# Editing a nanobody against the DhaM phosphoryl donor subunit

A phenylalanine is the landmark of this site: a broad, greasy aromatic ring on a helix, with other hydrophobic side chains close by. The target is DhaM, the phosphoryl donor subunit of dihydroxyacetone kinase, from *Macrococcus armenti*. The binder is a nanobody, a single antibody domain that reaches its target mainly through three loops, CDR1, CDR2 and CDR3.

Target sequence: MEILIVSHSEDVAKGTKVLLEQMAKDVVVKTTGGINGEIGTSIDDIIEMFDSVEGEAICFYDIGSSKMNIEMALEMNDYSNIHIAHYPVLEGAFLASVESILGKNTDEIFESLAQNFKEKIK

Starting nanobody sequence: QVQLQESGGGLVQAGGSLRLSCVASGRGANLEHAVWFRQAPGKERKFVAAILSSLILYAESVKGRFTISRDNAKNTVHLQMNSLKPEDTAVYYCHSVNLSEVKEYWGKGTQVTVSS

Here is the predicted structure of the unmutated complex.
Amino acid sequence: MEILIVSHSEDVAKGTKVLLEQMAKDVVVKTTGGINGEIGTSIDDIIEMFDSVEGEAICFYDIGSSKMNIEMALEMNDYSNIHIAHYPVLEGAFLASVESILGKNTDEIFESLAQNFKEKIK
Amino acid sequence: QVQLQESGGGLVQAGGSLRLSCVASGRGANLEHAVWFRQAPGKERKFVAAILSSLILYAESVKGRFTISRDNAKNTVHLQMNSLKPEDTAVYYCHSVNLSEVKEYWGKGTQVTVSS
């Protein structure tokens, strides 16, 4: 299972990845964020990241315009294997990584996310 | 430069307790995102406990026995370890990530040895 992070801030995305990789070598973490070193998200970069996923994935995002670009990417292609998490990026991705290492599936991980965090307003 | 320093390790009998501390120092130092790892001889480093903003997580092997906490006023994170087992014997490392700099920091580690 893969963890995907979409953030307006390249630094937030990369910093989150660094922390998650310390958890386990077997957790695949992919990130996208920033546009030429500036704040923003690129739908083309999101699509490239989504196309690279092998198997199931859980995708975290930071703010509404990142969410909007994710939603547009989902309309352009069939990504039924990519599950969007409406929870805090760093804390949610860390929990998902721990539970993925423990062998939990996406349904079990989403149950844990819901138990530990309030869902973002959609 | 941020530096992390662990303390509180030592030799203890099985069933005993230890309290580890990790102090962050240097310009921009904080422990908003702090993780304890441990490494037994000849083994890979493994996750123990994390405190990430308001989120607290534990490895299954330590749930109910270990408690992580943070004292922001002192830039310190603690790991209270109760009901210690020989399997808990390891070097314990404090870890933090500075998201703004995309840098990680590690302490030098503190030895915990649990005897039968």

Residues are counted straight along each chain, not by an antibody numbering scheme. The landmark is the target's Phe94. Near it lie Leu90, Leu95 and Val98, and a second helical stretch supplies Val12, Gly15, Val18 and Leu19. Polar and charged residues, including Asp11, Lys14, Gln22, Glu91 and Asn116, break up the greasy surface, and Phe117 adds another ring. Structures and outcomes here were all computed, never measured, so every statement about binding is a prediction. Each trial was compared with the best design so far, called the reference.

**Trial 1.** H33L + L52N yielded a binder that, compared to the reference, was predicted to grip the target less firmly. The reference stayed the starting design. His33 sits in CDR1 and Leu52 in CDR2, but neither the old nor the new model was placed on the target with confidence, so no contacts can be compared. One edit made a polar ring greasy, while the other made a greasy side chain polar. The loss of hydrophobic character at position 52 may have hurt on a largely hydrophobic site, but this pair cannot show it.

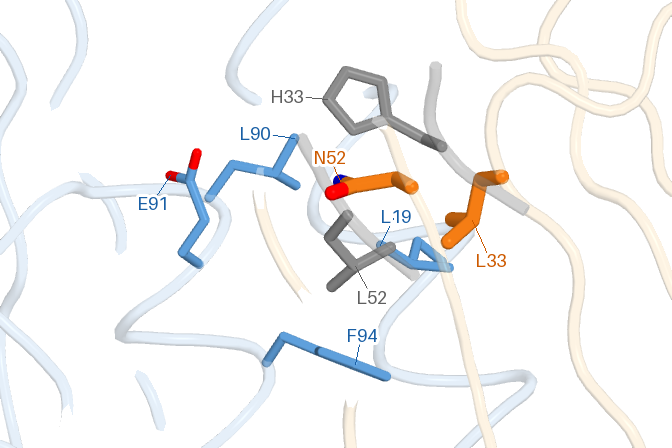
H33L + L52N near the target's Leu19, Leu90, Glu91 and Phe94, with the old side chains in gray, the new ones in orange and the target's residues in blue. Dashes in these pictures mark polar contacts in a single prediction; the text counts only contacts that most of the models share.

**Trial 2.** With L55I + L57V + L99F, the binder was predicted to bind the target less tightly than the reference, which was kept. Positions 55 and 57 are in CDR2, and position 99 is in CDR3. All three edits kept a hydrophobic side chain and altered only its shape: a shifted branch, a shorter chain and a flat ring. Again neither model had a trustworthy placement, so the contacts offer no explanation.

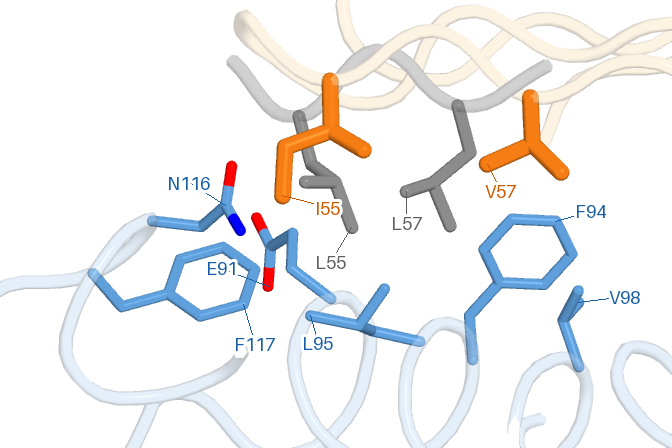
The CDR2 edits L55I and L57V, drawn with the target's Glu91, Phe94, Leu95, Val98, Asn116 and Phe117.

**Trial 3.** Against the target, the L52T + L55K + S100L variant was predicted to perform worse than the reference, and none of its edits was kept. In CDR2, Leu52 became a small polar threonine and Leu55 a charged lysine. In CDR3, Ser100 became a greasy leucine. Giving up two hydrophobic side chains in CDR2 is a plausible cost, but the binding pose was uncertain before and after, and the three effects cannot be separated.

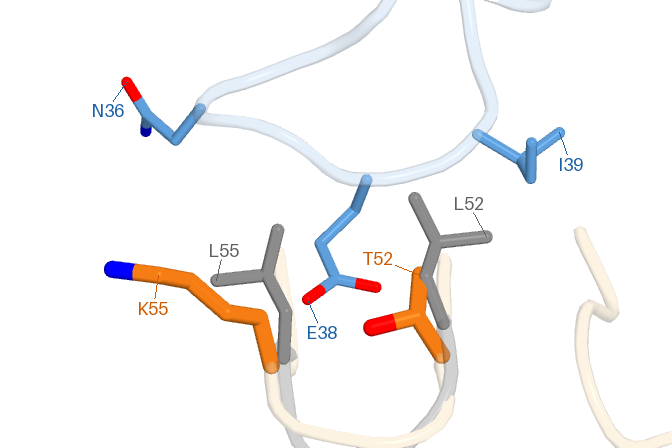
L52T and L55K, with the old binder laid onto the new pose, beside the target's Asn36, Glu38 and Ile39.

**Trial 4.** V97I + L99I yielded a binder that, compared to the reference, was predicted to grip the target far more firmly, and both edits were carried forward. The two positions lie close together in CDR3. The starting model had no reliable placement, but the new one did. In it, Ile97 rested against the target's Gly15, Val18 and Leu19, while Ile99 met Val12, Gly15 and Leu90. Branched, greasy side chains plausibly suit this hydrophobic patch. Since the edits came together, neither can claim the gain.

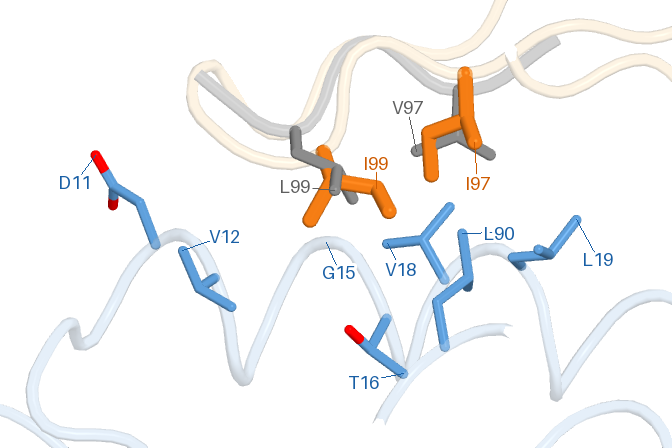
V97I and L99I in CDR3, facing the target's Asp11, Val12, Gly15, Thr16, Val18, Leu19 and Leu90.

**Trial 5.** With L55F + S100L + E101K, the binder was predicted to bind the target more tightly than the reference, and all three edits were carried forward. Phe55 kept the neighbors Leu55 had: Glu91, Asn116 and Phe117. Leu100 lightly brushed Asp11 and Val12, where Ser100 had brushed only Asp11. Position 101 had no steady contact with either residue. Elsewhere the model lost a salt bridge from the binder's Glu44 to Lys25, a hydrogen bond from Ser53 to Glu91, and the contact of Ile97 with Gly15. The larger aromatic surface at position 55 may have outweighed those losses, though the trial does not isolate it.

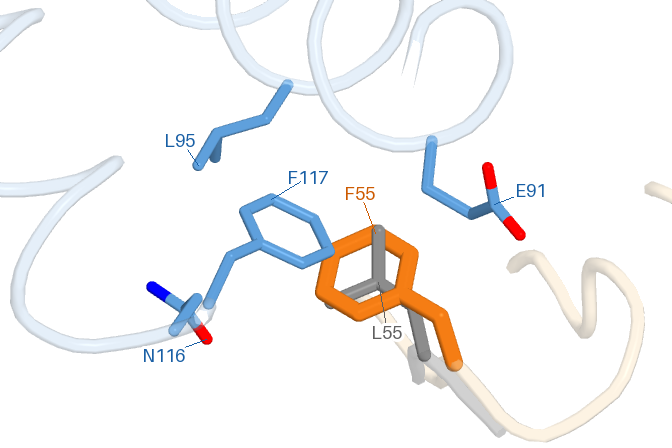
L55F in CDR2, next to the target's Glu91, Leu95, Asn116 and Phe117.

**Trial 6.** Against the target, the E32K + S53D variant was predicted to perform better than the reference, and both edits were carried forward. Position 32, in CDR1, had no lasting contact as glutamate or as lysine. In CDR2, Ser53 had only grazed the target's Glu91, and Asp53 placed a second negative charge near it. Like charges repel, so that contact would not be expected to help. The modelled contacts therefore leave the improvement unexplained.

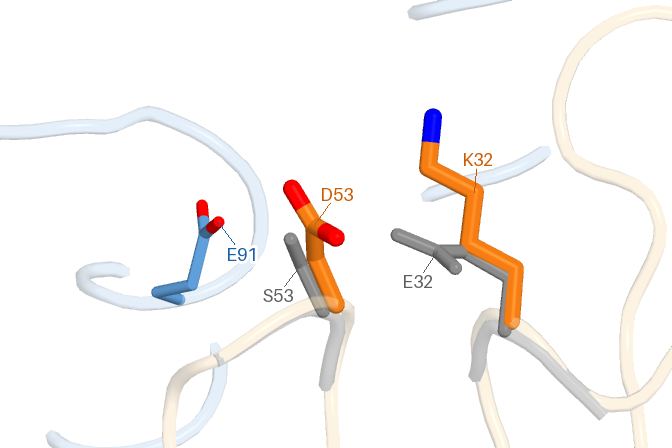
E32K and S53D, shown with the target's Glu91.

**Trial 7.** D53S + N98D + E104D yielded a binder that, compared to the reference, was predicted to grip the target about as firmly, so the reference did not change. Ser53 removed the like charge near Glu91 and made only slight contact there. Position 98, in CDR3, touched nothing steadily before or after. Glu104, also in CDR3, had rested on Val18 and shared a hydrogen bond with Gln22. The shorter Asp104 kept the first contact but lost the second. Relief at position 53 may have offset that loss, but the trial cannot confirm it.

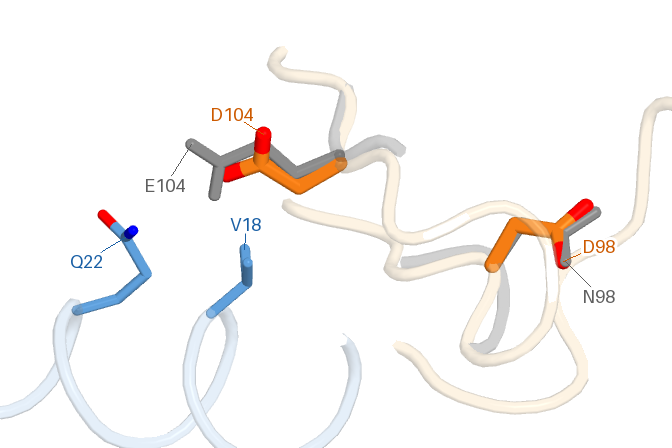
N98D and E104D in CDR3, with the target's Val18 and Gln22.

**Trial 8.** With H95V + L100K, the binder was predicted to bind the target far less tightly than the reference, which was retained. In the reference, His95 in CDR3 lay against the target's Gln22, and Leu100 lightly touched Asp11 and Val12. The variant had no dependable placement, so its new contacts are unknown. Valine lacks histidine's polar ring, which may matter beside a polar glutamine. Lysine could in principle attract Asp11, but any such benefit did not rescue the pair.

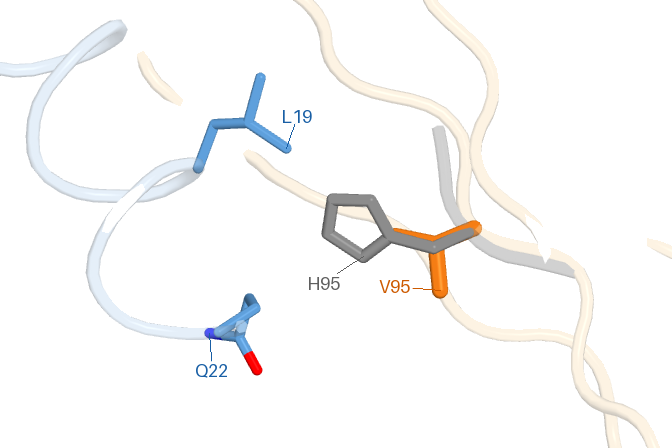
H95V, with the variant laid onto the earlier design's pose, near the target's Leu19 and Gln22.

**Trial 9.** Against the target, the N30S + D53S + E104D variant was predicted to perform about on par with the reference, which stayed in place. Position 30, in CDR1, made no steady contact as asparagine or as serine. Ser53 again swapped a nearby like charge for a slight touch on Glu91. Asp104 still leaned on Val18 but lost the hydrogen bond to Gln22. One fewer repulsion and one fewer hydrogen bond could roughly cancel, though the grouped edits leave this open.

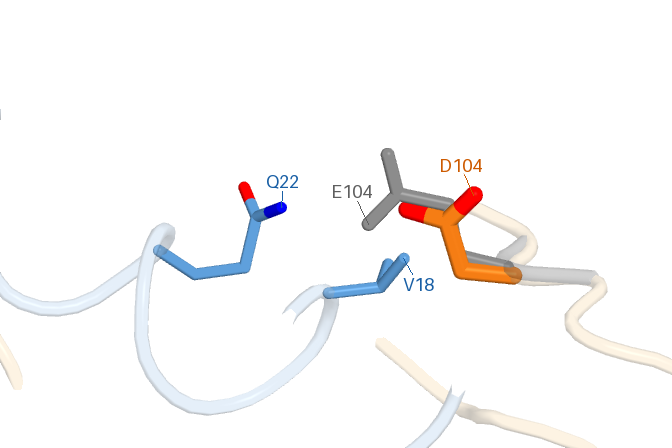
E104D in CDR3, beside the target's Val18 and Gln22.

**Trial 10.** I97V + E104D yielded a binder that, compared to the reference, was predicted to grip the target about as firmly, and the reference was left unchanged. Val97 is one carbon smaller than Ile97 but still met the target's Val18 and Leu19. This time Asp104 kept both its contact with Val18 and its hydrogen bond to Gln22. The preserved contacts fit the similar outcome: valine is still greasy, and aspartate is still acidic.

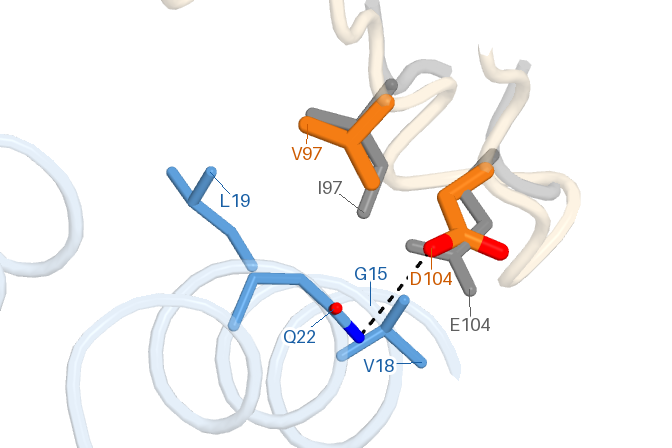
I97V and E104D, drawn with the target's Gly15, Val18, Leu19 and Gln22.

**Trial 11.** With H33Y + E104T, the binder was predicted to bind the target less tightly than the reference, and neither edit was kept. Tyr33 still lay against Leu90, as His33 had. Thr104, however, only skimmed Val18 and lost the hydrogen bond to Gln22. Leu52 also lost its contact with Leu19. Threonine is shorter than glutamate and uncharged, which may explain the weaker contacts at position 104, but tyrosine could have contributed to the decline.

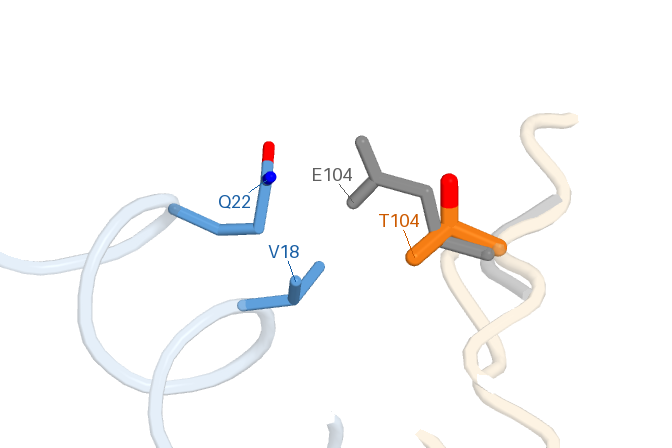
E104T in CDR3, near the target's Val18 and Gln22.

**Trial 12.** Against the target, the L52F + F55Y variant was predicted to perform far worse than the reference, which was kept. In the reference, Leu52 nestled among Leu19, Glu91 and Phe94, while Phe55 lay against Glu91, Asn116 and Phe117. The variant had no reliable placement. A bulky ring at position 52 may crowd its neighbors, and tyrosine adds a polar hydroxyl at position 55. The pair does not reveal which edit did more harm.

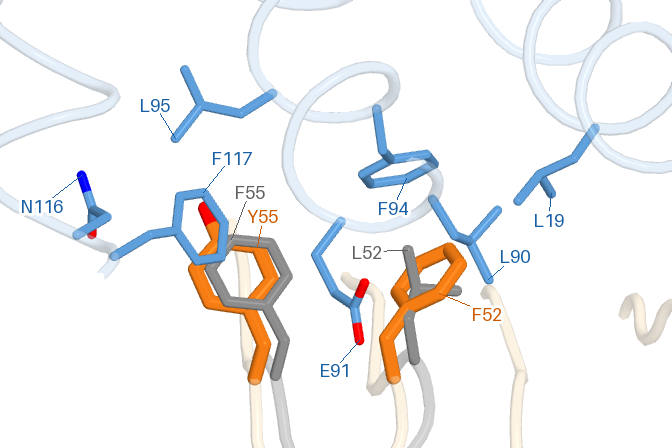
L52F and F55Y in CDR2, surrounded by the target's Leu19, Leu90, Glu91, Phe94, Leu95, Asn116 and Phe117.

**Trial 13.** L52Y + I99G yielded a binder that, compared to the reference, was predicted to grip the target far less firmly, so both edits were dropped. Leu52 had contacted Leu19, Glu91 and Phe94, and Ile99 had contacted Val12, Gly15 and Leu90. Neither set of contacts could be traced in the uncertain new model. Tyrosine is larger and more polar than leucine, while glycine has no side chain to cover the hydrophobic patch. Either change could plausibly have hurt.

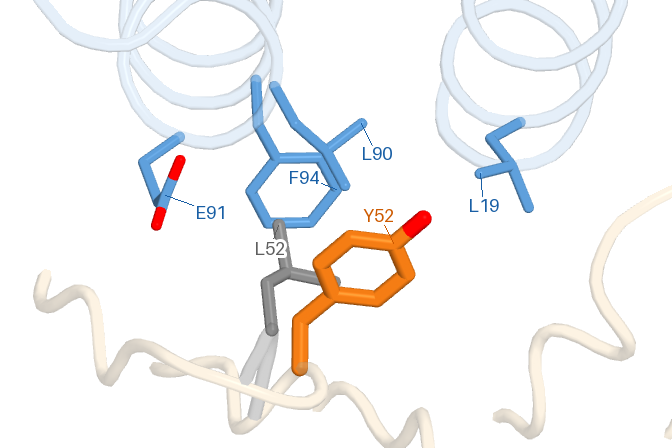
L52Y in CDR2, with the target's Leu19, Leu90, Glu91 and Phe94.

**Trial 14.** With I97V + N98D + L100A, the binder was predicted to bind the target about as tightly as the reference, which remained the same. Val97 kept the contacts with Val18 and Leu19. Asp98, like Asn98, had no steady partner. Ala100 still made slight contact with Asp11 and Val12, despite being much smaller than leucine. The contact pattern barely changed, which fits the similar outcome and suggests that these three positions tolerate modest edits.

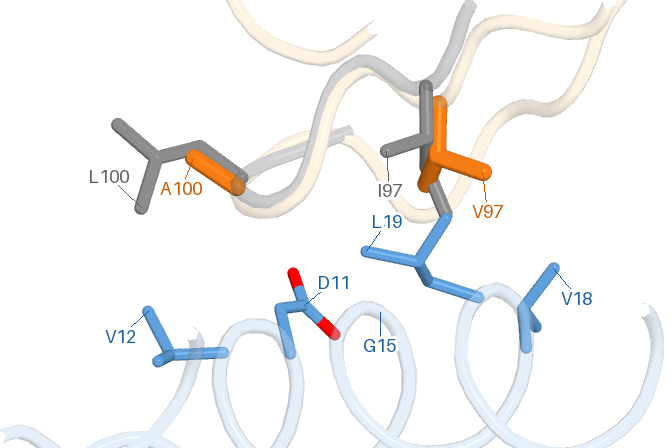
I97V and L100A in CDR3, close to the target's Asp11, Val12, Gly15, Val18 and Leu19.

**Trial 15.** Against the target, the V35M + L52K + I99W variant was predicted to perform far worse than the reference, and no edit was carried forward. Val35, in CDR1, had rested on Phe94. Leu52 had met Leu19, Glu91 and Phe94, and Ile99 had met Val12, Gly15 and Leu90. The new model had no trustworthy placement. A charged lysine suits greasy neighbors poorly, and tryptophan is much larger than isoleucine, so either may have contributed, as may the longer methionine.

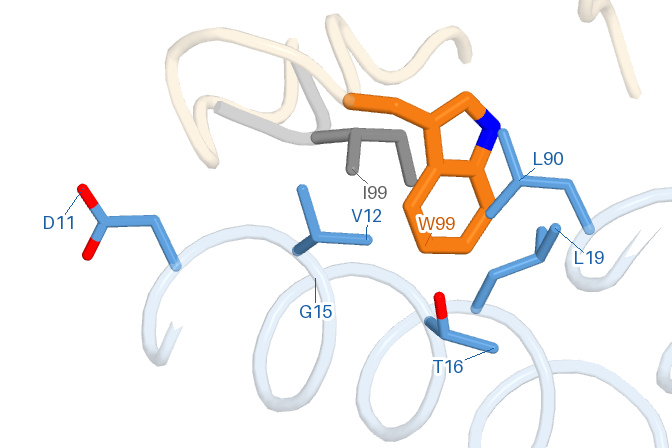
I99W in CDR3, facing the target's Asp11, Val12, Gly15, Thr16, Leu19 and Leu90.

**Trial 16.** I97V + V102L yielded a binder that, compared to the reference, was predicted to grip the target far less firmly, and the reference stood. Val97 again kept Val18 and Leu19. Val102, in CDR3, had touched Asp11, Lys14 and Gly15, and Leu102 kept only the first two. Since I97V had appeared in two variants that matched the reference, suspicion falls on V102L. The extra carbon may fit poorly near Gly15, though the two edits might also interact.

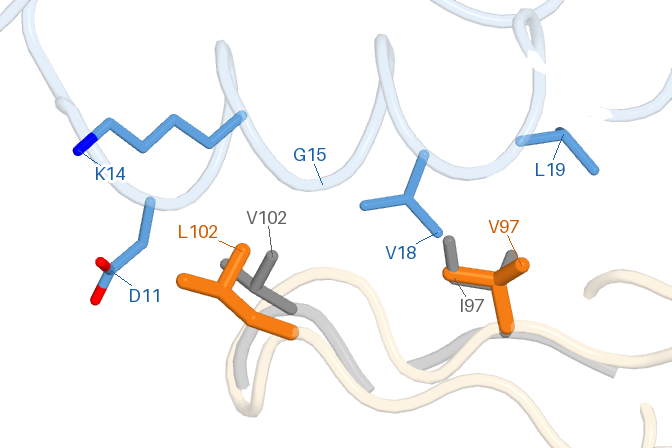
I97V and V102L, shown with the target's Asp11, Lys14, Gly15, Val18 and Leu19.

**Trial 17.** With F55L + I99L, the binder was predicted to bind the target far less tightly than the reference, and neither edit was kept. Leu55 held the same three neighbors as Phe55: Glu91, Asn116 and Phe117. Leu99 kept Gly15 and Leu90 but lost Val12. Contacts also vanished elsewhere: Phe37 with Met23, Leu57 with Val98, and His95 with Gln22. Less aromatic surface at position 55 and a differently branched side chain at position 99 may both have mattered.

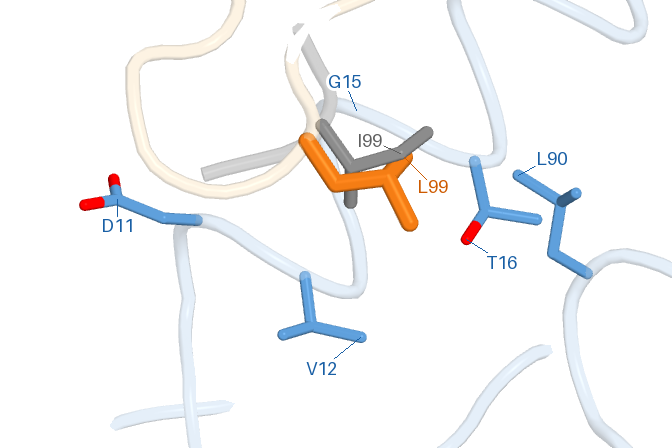
I99L in CDR3, next to the target's Asp11, Val12, Gly15, Thr16 and Leu90.

The best design overall was the reference set in Trial 6. It carries E32K, S53D, L55F, V97I, L99I, S100L and E101K, and was predicted to bind far better than the starting nanobody, with a confidently modelled interface.

Final nanobody sequence: QVQLQESGGGLVQAGGSLRLSCVASGRGANLKHAVWFRQAPGKERKFVAAILDSFILYAESVKGRFTISRDNAKNTVHLQMNSLKPEDTAVYYCHSINILKVKEYWGKGTQVTVSS

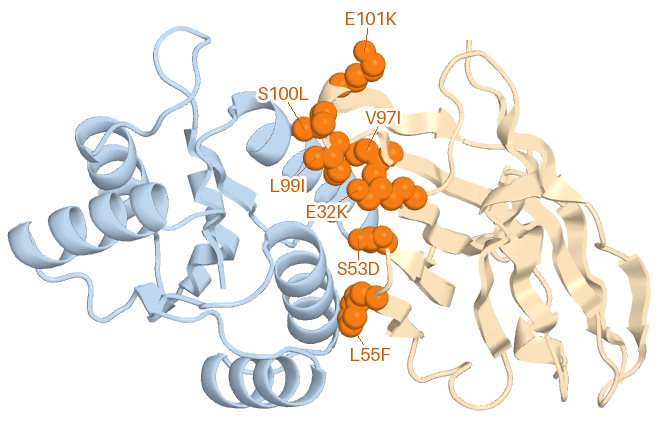
The whole final complex, with the target in pale blue, the nanobody in pale orange and the side chains that differ from the start as orange spheres.

**What this target wants from a binder.** The predictions favor a hydrophobic core built from CDR2 and CDR3. Position 52 appears to want leucine: asparagine, threonine, phenylalanine, tyrosine and lysine all appeared in variants that fared worse, though always with other edits. Phenylalanine at position 55 is favored beside Phe117, and isoleucine at position 99 beside Val12, Gly15 and Leu90. Neither preference was tested alone. Position 97 accepts isoleucine or valine, while position 102 seems to prefer valine to the larger leucine.

Around Gln22, the models favor histidine at position 95 and an acidic side chain at position 104, where aspartate was tolerated. Val35 and the unedited framework residue Phe47 rest on Phe94, so a compact greasy side chain at position 35 is a sensible default. Positions 30, 32, 98 and 101 make no steady contact, and position 100 makes only a slight one, so contacts offer little guidance there. Asp53 sits near the like-charged Glu91, and serine did about as well in grouped trials. The main things to avoid are polar or oversized replacements at position 52, and loss or enlargement of the side chain at position 99.